The target was the UPF0102 protein DES45_104417 from Hyphomicrobiales.

Target sequence: MRNALERRRATFLRGLGAERVALLFLLMKGYRPLARRYAAAGGEIDLIVMRGDTIAFVEVKARGLMDDALAAITPAKRRRFSRAARAWLSRHPWAATKTWRADAVFVAPRRWPRHLPAAFELEMS

Starting nanobody, numbered sequentially along the chain: QVQLVESGGGLVQAGGSLRLSCAASESISNFLLMGWFRQAPGPEREFVATIWLSNGNTYYRNSVKGRFTISRDNAKNTVYLQMNNMKPEDTAVYYCAAVHRSITSRIIKLAYWGQGTQVTVSS

Computed backbone of the complex, before any changes:
């Protein structure tokens, strides 16, 4: 019981830290934040950021092998993510003509984050 | 290639009205959204109004709410901007834009633009 609670707390703290690490890394690459933990239309987006003409909807993946983290972006997850992105775009009409992209940022302990632009498809139909 | 042709621009006195039309070269049901943007002196086109073509939801720049109305006619493949109670600050080149609906892509940059129509509001 005590070990399960500690694991749940550690997972929560790692997830929270991973999003902060990802955001700082993207800021250093010249992105500016538009939203954090955006939830809409039954989906959620960890970060929404912009650089130049590009709006990136970002999924942050913490810990594990990169192949396992990529596999966790399932077709069902992509659909929920895309619904949230569409909801955000409808509320920010100025973004209608920007480039829209779904990115992943992989965060692991004691390693530089890996930013994968265009990591998966947005389903906007 | 999608083509958008704007018409209806011109000179109008303050308080007057104009209606802009944007005729598309294909069915507007093929687009996710269409909209109007305008450019006064400066590098960026500013949002004026958009319509999401699946559900008809419309969105307006705050400064034009209550004065401008975006609408569509699916049979004519045309989107309109009715501009009422016009003000000198509405003077700009107005552009029609469209984003295609049937895109599943890693990168979405498929906004199509018209060539623009001049709207001038004299005081």
């Amino acid at each position: 019981m005590r070990n399960a609670l500690e694991r749940r707390r550690a997972t929560f703290l790692r997830g929270l830290g991973a999003e902060r690490v990802a955001l700082l890394f993207l800021l250093m690459k010249g992105y500016r934040p538009l939203a954090r933990r955006y939830a809409a239309a039954g989906g959620e987006i960890d970060l929404i950021v912009m650089r130049g003409d590009t709006i990136a909807f970002v999924e942050v993946k913490a810990r594990g092998l990169m192949d396992d983290a990529l596999a966790a972006i399932t077709p069902a997850k992509r659909r929920r993510f895309s619904r949230a992105a569409r909801a955000w775009l409808s509320r920010h009409p100025w973004a209608a003509t920007k480039t829209w992209r779904a990115d992943a940022v992989f965060v692991a302990p004691r390693r530089w984050p890996r930013h994968l632009p265009a990591a998966f498809e947005l389903e906007m139909s | 290639q999608v083509q958008l042709v704007e018409s209806g621009g011109g000179l109008v006195q303050a308080g007057g009205s104009l209606r802009l039309s944007c005729a598309a070269s294909e069915s507007i049901s093929n687009f996710l959204l269409m909209g109007w943007f305008r450019q006064a002196p400066g590098p960026e086109r500013e949002f004026v109004a958009t319509i999401w073509l699946s559900n008809g939801n419309t969105y307006y720049r705050n400064s034009v709410k209550g004065r401008f109305t975006i609408s569509r006619d699916n049979a004519k493949n045309t989107v309109y901007l009715q501009m009422n109670n016009m003000k000198p600050e509405d003077t700009a080149v107005y552009y029609c834009a469209a984003v295609h609906r049937s895109i599943t892509s890693r990168i979405i940059k498929l906004a199509y633009w018209g060539q623009g129509t001049q709207v001038t509001v004299s005081s």

All structures and outcomes described here were computed, and none has been tested by experiment.

## Mutant 1: I107G+I108G

The I107G+I108G mutant showed essentially unchanged predicted binding, so the starting nanobody remained the baseline. In CDR3, Ile107 had rested against target Arg101 and Ala118, while Ile108 had packed against target Trp100 and Leu122 and paired with the Trp100 backbone. The glycines only grazed target Thr99, and binder Ser105 and Arg106 also lost their hydrogen bonds to the target backbone. The contacts did not explain why so much could be lost at so little cost.

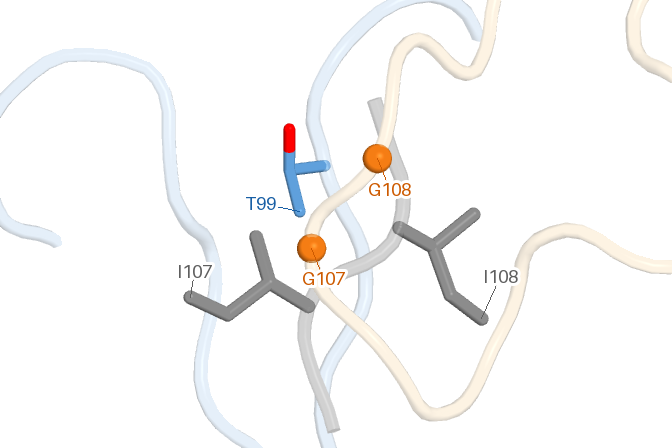
I107G and I108G near target Thr99, with the old binder laid onto the new pose, old side chains gray, new ones orange and target residues blue. These views use one predicted model apiece and draw its polar contacts as dashes; the text goes by what most predictions agree on, which may be fewer bonds.

## Mutant 2: Y59L+S102N+I103E

All told, Y59L+S102N+I103E was predicted to bind more weakly than the baseline. In CDR2, Tyr59 had covered target Ser90 and Pro93, whereas the shorter leucine kept only Pro93. CDR3 positions 102 and 103 merely brushed the target's C-terminal residues, before and after. Reduced packing, or a charge placed near target Glu123, may have contributed.

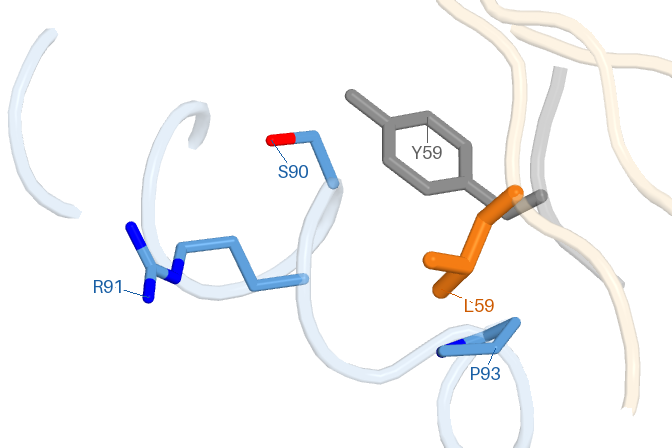
Y59L beside target Ser90, Arg91 and Pro93.

## Mutant 3: R101N+S105M+A111P

Consider R101N+S105M+A111P, which worsened predicted binding. In CDR3, Met105 preserved the serine's main-chain hydrogen bond to target Leu122. Asn101 settled against target Ser125, which the arginine had only skimmed, and Pro111 reached target Ala96 and Thr97, where alanine had made no steady contact. These added contacts did not account for the loss, which might instead reflect altered loop preferences.

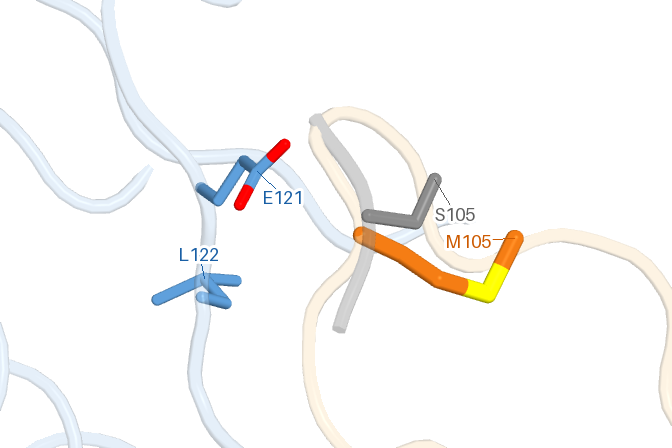
S105M alongside target Glu121 and Leu122.

## Mutant 4: L32Y+Y59F

The L32Y+Y59F mutant showed poorer modelled binding and could not be placed reliably on the target. In the baseline, CDR1 Leu32 lay against target Arg86 and Met124, and CDR2 Tyr59 against target Ser90 and Pro93. Either the bulkier ring at 32 or the missing hydroxyl at 59 could have been responsible.

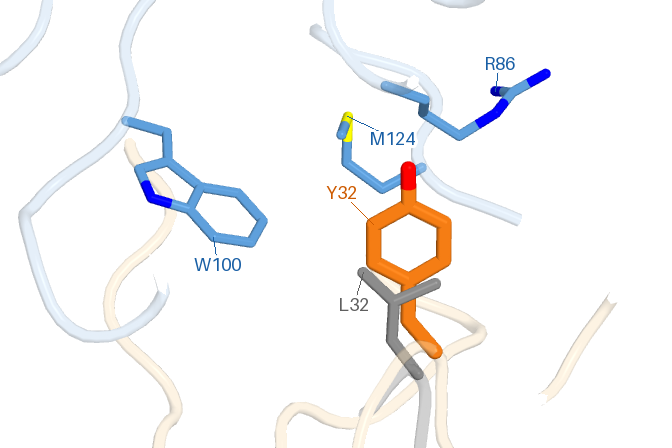
L32Y with target Arg86, Trp100 and Met124.

## Mutant 5: R101F+I107G+K109R

Taken together, R101F+I107G+K109R made expected binding far weaker, leaving no dependable pose. Binder Arg101 had only grazed the target's C terminus, and Lys109 had done the same at target Asp53 and Thr99. Glycine removed the Ile107 side chain that met target Arg101 and Ala118, but the first mutant had tolerated that, suggesting a problem with the other replacements or the combination.

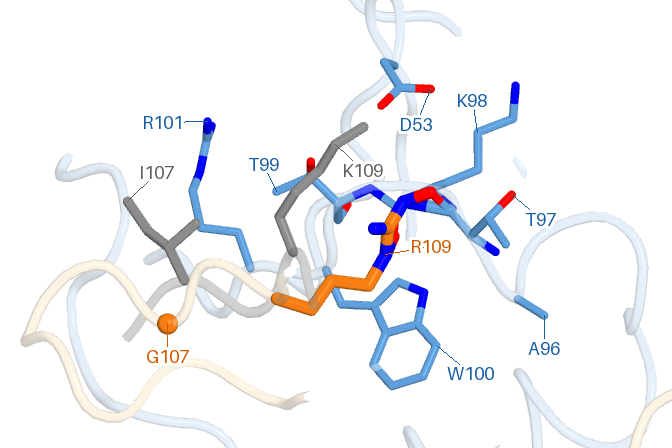
K109R and I107G near target Asp53 and the stretch from Ala96 to Arg101.

## Mutant 6: S54R+S105T+R106Q

Consider S54R+S105T+R106Q, which sharply worsened predicted binding and left the complex uncertain. Binder Arg106 had hydrogen-bonded to the backbone of target Ala118 and Ala119 while lying against Glu121, a role that the shorter, neutral glutamine might fill poorly. The other replacements put a positive charge where CDR2 Ser54 had approached target Arg86, and a branched side chain where Ser105 had paired with target Leu122.

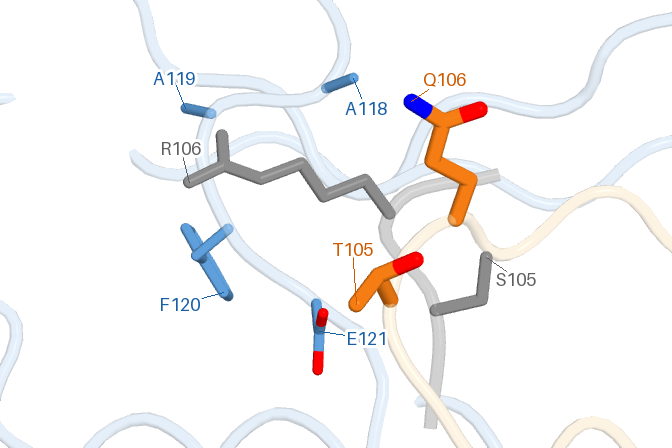
R106Q and S105T beside target Ala118, Ala119, Phe120 and Glu121.

## Mutant 7: S105L+I108G

The S105L+I108G mutant showed poorer computed binding, with no trustworthy placement. Binder Ser105 and Ile108 had made main-chain hydrogen bonds to target Leu122 and Trp100, respectively. Glycine removed a hydrophobic side chain and may have loosened this pairing, although its tolerance in the first mutant argued against blaming it alone.

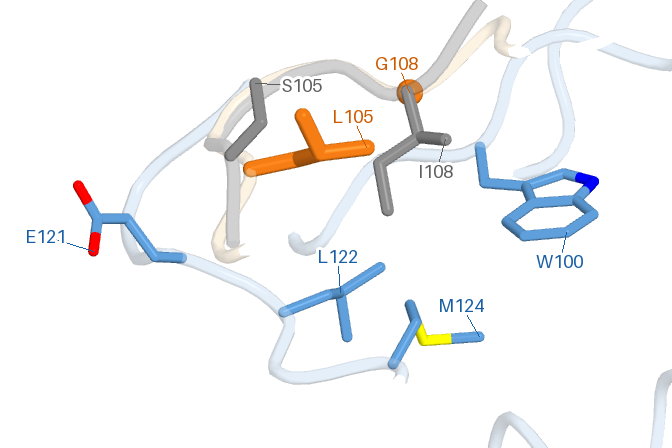
I108G and S105L with target Trp100, Glu121, Leu122 and Met124.

## Mutant 8: Y59L+S105N

Overall, Y59L+S105N was predicted to bind far more weakly, and its contacts could not be assigned. It removed the binder's ring from target Ser90 and Pro93 and altered the residue paired with target Leu122. Asparagine is a relatively poor strand former, so it may have unsettled that pairing while leucine covered less of the helical patch.

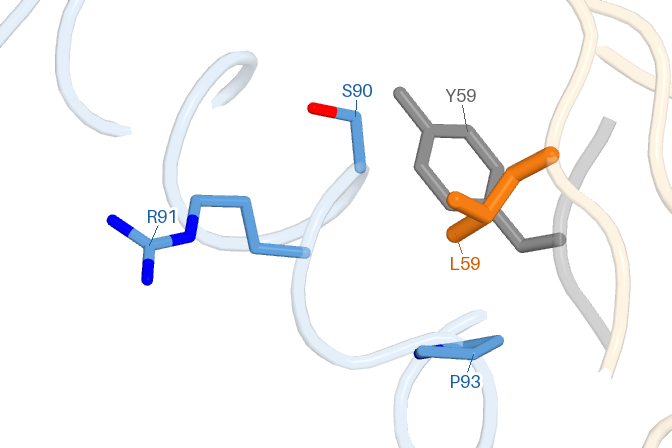
Y59L near target Ser90, Arg91 and Pro93.

## Mutant 9: S105K+R106W+I108S

Consider S105K+R106W+I108S, which greatly worsened modelled binding and gave no convincing pose. Lysine added charge at the position paired with target Leu122, tryptophan removed the guanidinium near target Ala118 and Ala119, and polar serine replaced the isoleucine against target Trp100 and Leu122. The combined disruption was probably more than this stretch of CDR3 could absorb.

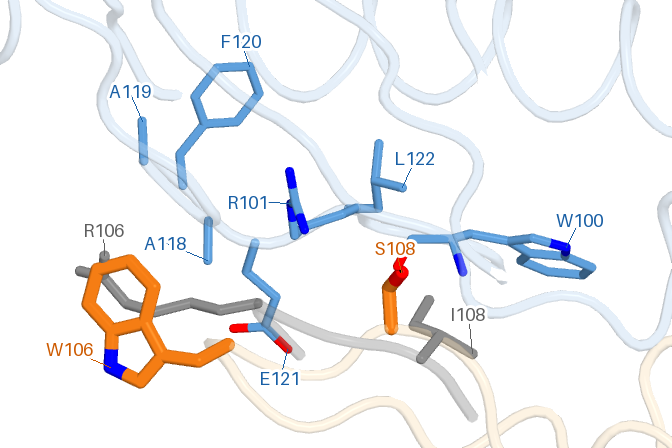
R106W and I108S with target Trp100, Arg101 and Ala118 through Leu122.

## Mutant 10: T50Y+K109R

The T50Y+K109R mutant showed about the same predicted binding and was not kept. CDR2 Thr50 had scarcely reached target Pro93, but tyrosine packed against Pro93 and Ala96 and hydrogen-bonded to the target's Leu89 backbone. Binder Arg109 only brushed target Thr99. Elsewhere, binder Thr104 gained contact with target Glu123 and Ile107 lost target Ala118, so the richer CDR2 contacts brought no evident net benefit.

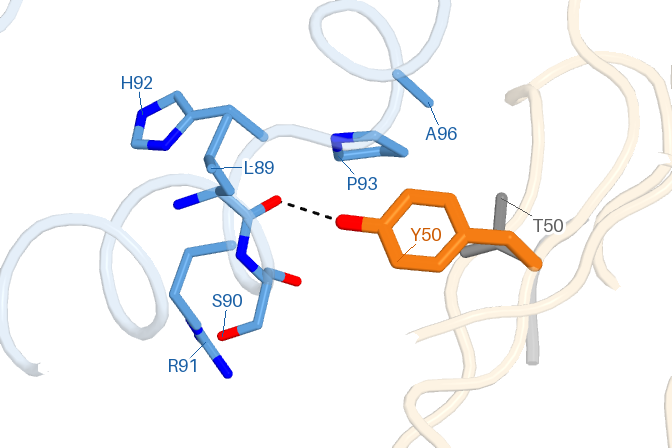
T50Y beside target Leu89 through Pro93, and Ala96.

## Mutant 11: V99L+S105L+K109R

All told, V99L+S105L+K109R was predicted to bind more strongly and became the baseline. Binder Leu99 packed against target Trp100 as valine had, Leu105 kept the backbone bond to target Leu122, and Thr104 gained target Glu123. Where lysine had made only glancing contact, Arg109 formed a salt bridge with target Asp53 and a hydrogen bond to Thr99. Its longer reach plausibly helped, but K109R had brought no gain in two earlier mutants, so context seemed to matter.

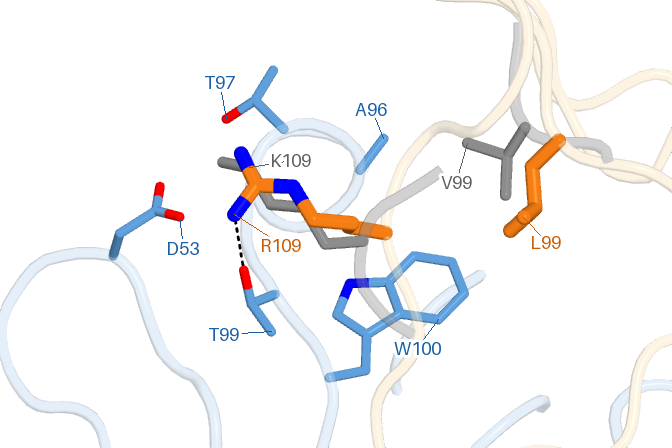
K109R and V99L with target Asp53, Ala96, Thr97, Thr99 and Trp100.

## Mutant 12: L99F+I103L+R106N

Consider L99F+I103L+R106N, which left predicted binding far below the new baseline and the pose unresolved. Binder Leu99 had met target Trp100, and Ile103 had by now gained packing and a main-chain hydrogen bond with target Met124. Phenylalanine might have crowded the former site and leucine reshaped the latter, while asparagine was probably too short to reproduce the bonds from Arg106 to target Ala118 and Ala119.

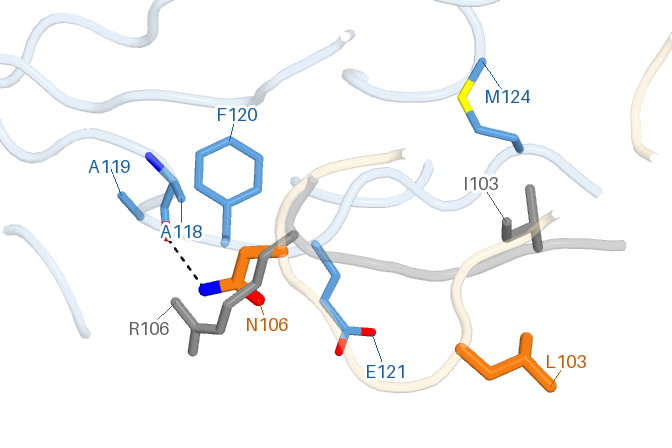
R106N and I103L near target Ala118 through Glu121, and Met124.

## Mutant 13: R101W+L105P+I107T

The R101W+L105P+I107T mutant showed much poorer computed binding, without a reliable complex. Proline lacks an amide hydrogen and restricts the backbone, making it a likely misfit where binder Leu105 had paired with target Leu122. However, threonine also shrank the side chain facing target Arg101 and Ala118, and tryptophan added bulk near the target's C terminus, so the cause was not isolated.

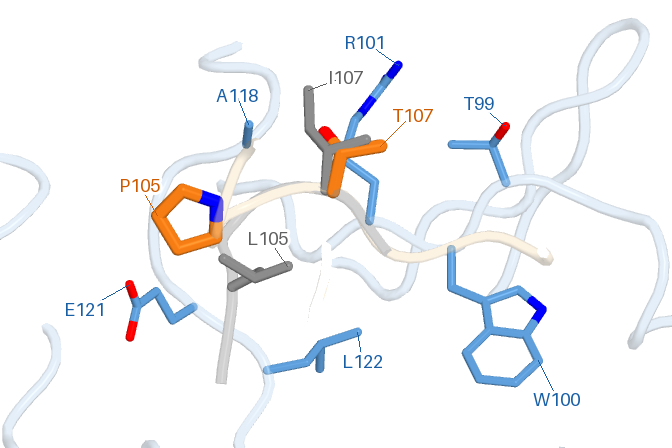
I107T and L105P with target Thr99 through Arg101, Ala118, Glu121 and Leu122.

## Mutant 14: I103V+L105S+I107L

Taken together, I103V+L105S+I107L strengthened predicted binding, and all three replacements were carried forward. Binder Val103 kept the backbone bond to target Met124 with less packing, and the restored Ser105 kept the bond to target Leu122. Leu107 retained target Arg101 but exchanged Ala118 for Thr99, while binder Arg106 gained contact with target Phe120. These modest changes may jointly have seated CDR3 better along the target strands.

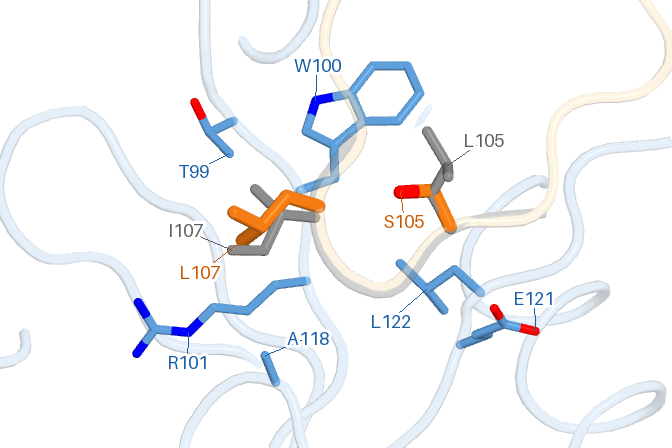
I107L and L105S with target Thr99 through Arg101, Ala118, Glu121 and Leu122.

## Mutant 15: L32F+R106Y

Consider L32F+R106Y, which worsened expected binding. Binder Phe32 retained the leucine's contact with target Arg86 and added Met124. Tyr106 lay against target Ala118, Phe120 and Glu121 but lost the arginine's hydrogen bonds to the Ala118 and Ala119 backbone. Aromatic packing may have been a poor substitute for those bonds, though the larger ring at 32 could also have carried a cost.

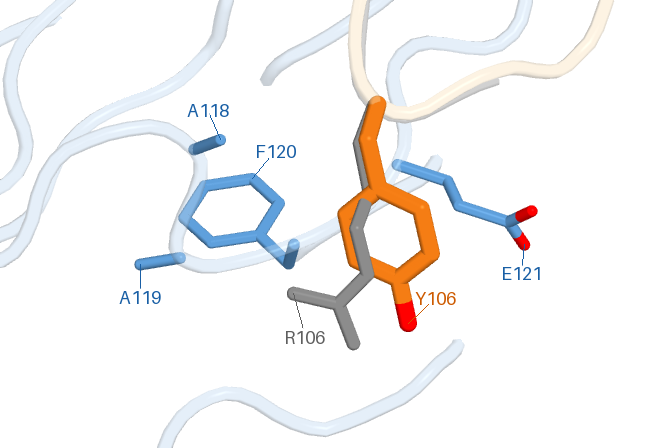
R106Y beside target Ala118, Ala119, Phe120 and Glu121.

## Mutant 16: S54Y+S105M+R109F

The S54Y+S105M+R109F mutant showed poorer predicted binding. In this baseline, binder Ser54 hydrogen-bonded to target Arg86, which tyrosine only skimmed. Phe109 rested on target Thr99 but gave up the salt bridge to Asp53. Since Met105 preserved backbone pairing with target Leu122, the lost polar interactions seemed the likelier explanation.

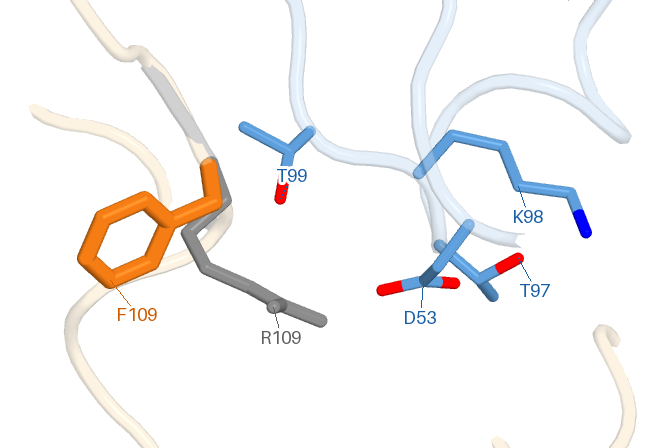
R109F near target Asp53, Thr97, Lys98 and Thr99.

## Mutant 17: Y59Q+S102P

All told, Y59Q+S102P was predicted to bind far more strongly and became the baseline. Binder Gln59 covered both target Ser90 and Pro93, as tyrosine had and leucine had not. Pro102 packed against target Ser125, whereas serine had only grazed Met124. Proline may also have stiffened CDR3 just ahead of its paired segment, but neither replacement was tested alone, and the small contact changes did not fully explain so large a gain.

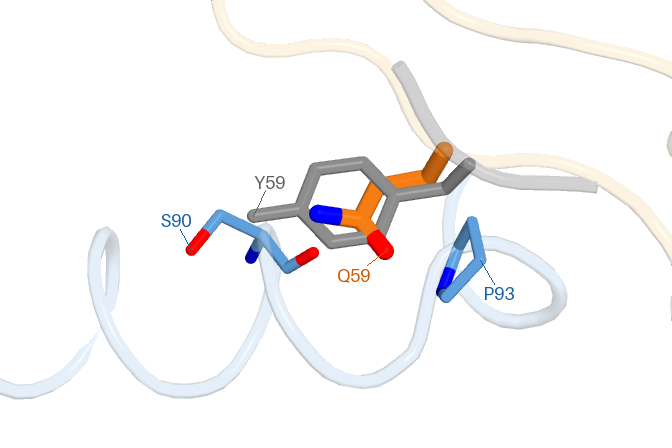
Y59Q beside target Ser90 and Pro93.

## What the predictions favored

The best design was mutant 17, with far better predicted binding than the start and a confidently modelled interface. Relative to the starting nanobody, it carried Y59Q+V99L+S102P+I103V+I107L+K109R.

Final sequence: QVQLVESGGGLVQAGGSLRLSCAASESISNFLLMGWFRQAPGPEREFVATIWLSNGNTQYRNSVKGRFTISRDNAKNTVYLQMNNMKPEDTAVYYCAALHRPVTSRLIRLAYWGQGTQVTVSS

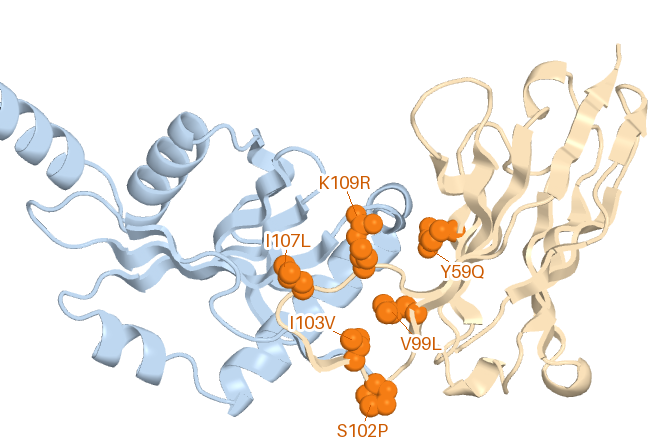
The whole final complex, with the target pale blue, the binder pale orange and side chains that differ from the start as orange spheres.

The predictions favored a CDR3 that paired with the target backbone, joining binder positions 103, 105 and 108 to target Met124, Leu122 and Trp100. Aliphatic side chains suited binder positions 99, 103, 107 and 108, with proline at 102 and serine or leucine at 105. Arginine was preferred at 106, for the backbone of target Ala118 and Ala119, and at 109, for target Asp53.

On the target's helical patch, from Arg86 to Thr97, the favored binder kept the aromatic Phe37, Phe47 and Trp52, a small hydrogen-bonding Ser54, and a glutamine at 59 spanning target Ser90 and Pro93.

Because replacements always came in groups, the cautions are tentative. The predictions argued against replacing binder Arg106, and against aromatic rings at 32, 54, 99, 101 or 109, leucine at 59, and proline at the backbone-paired position 105.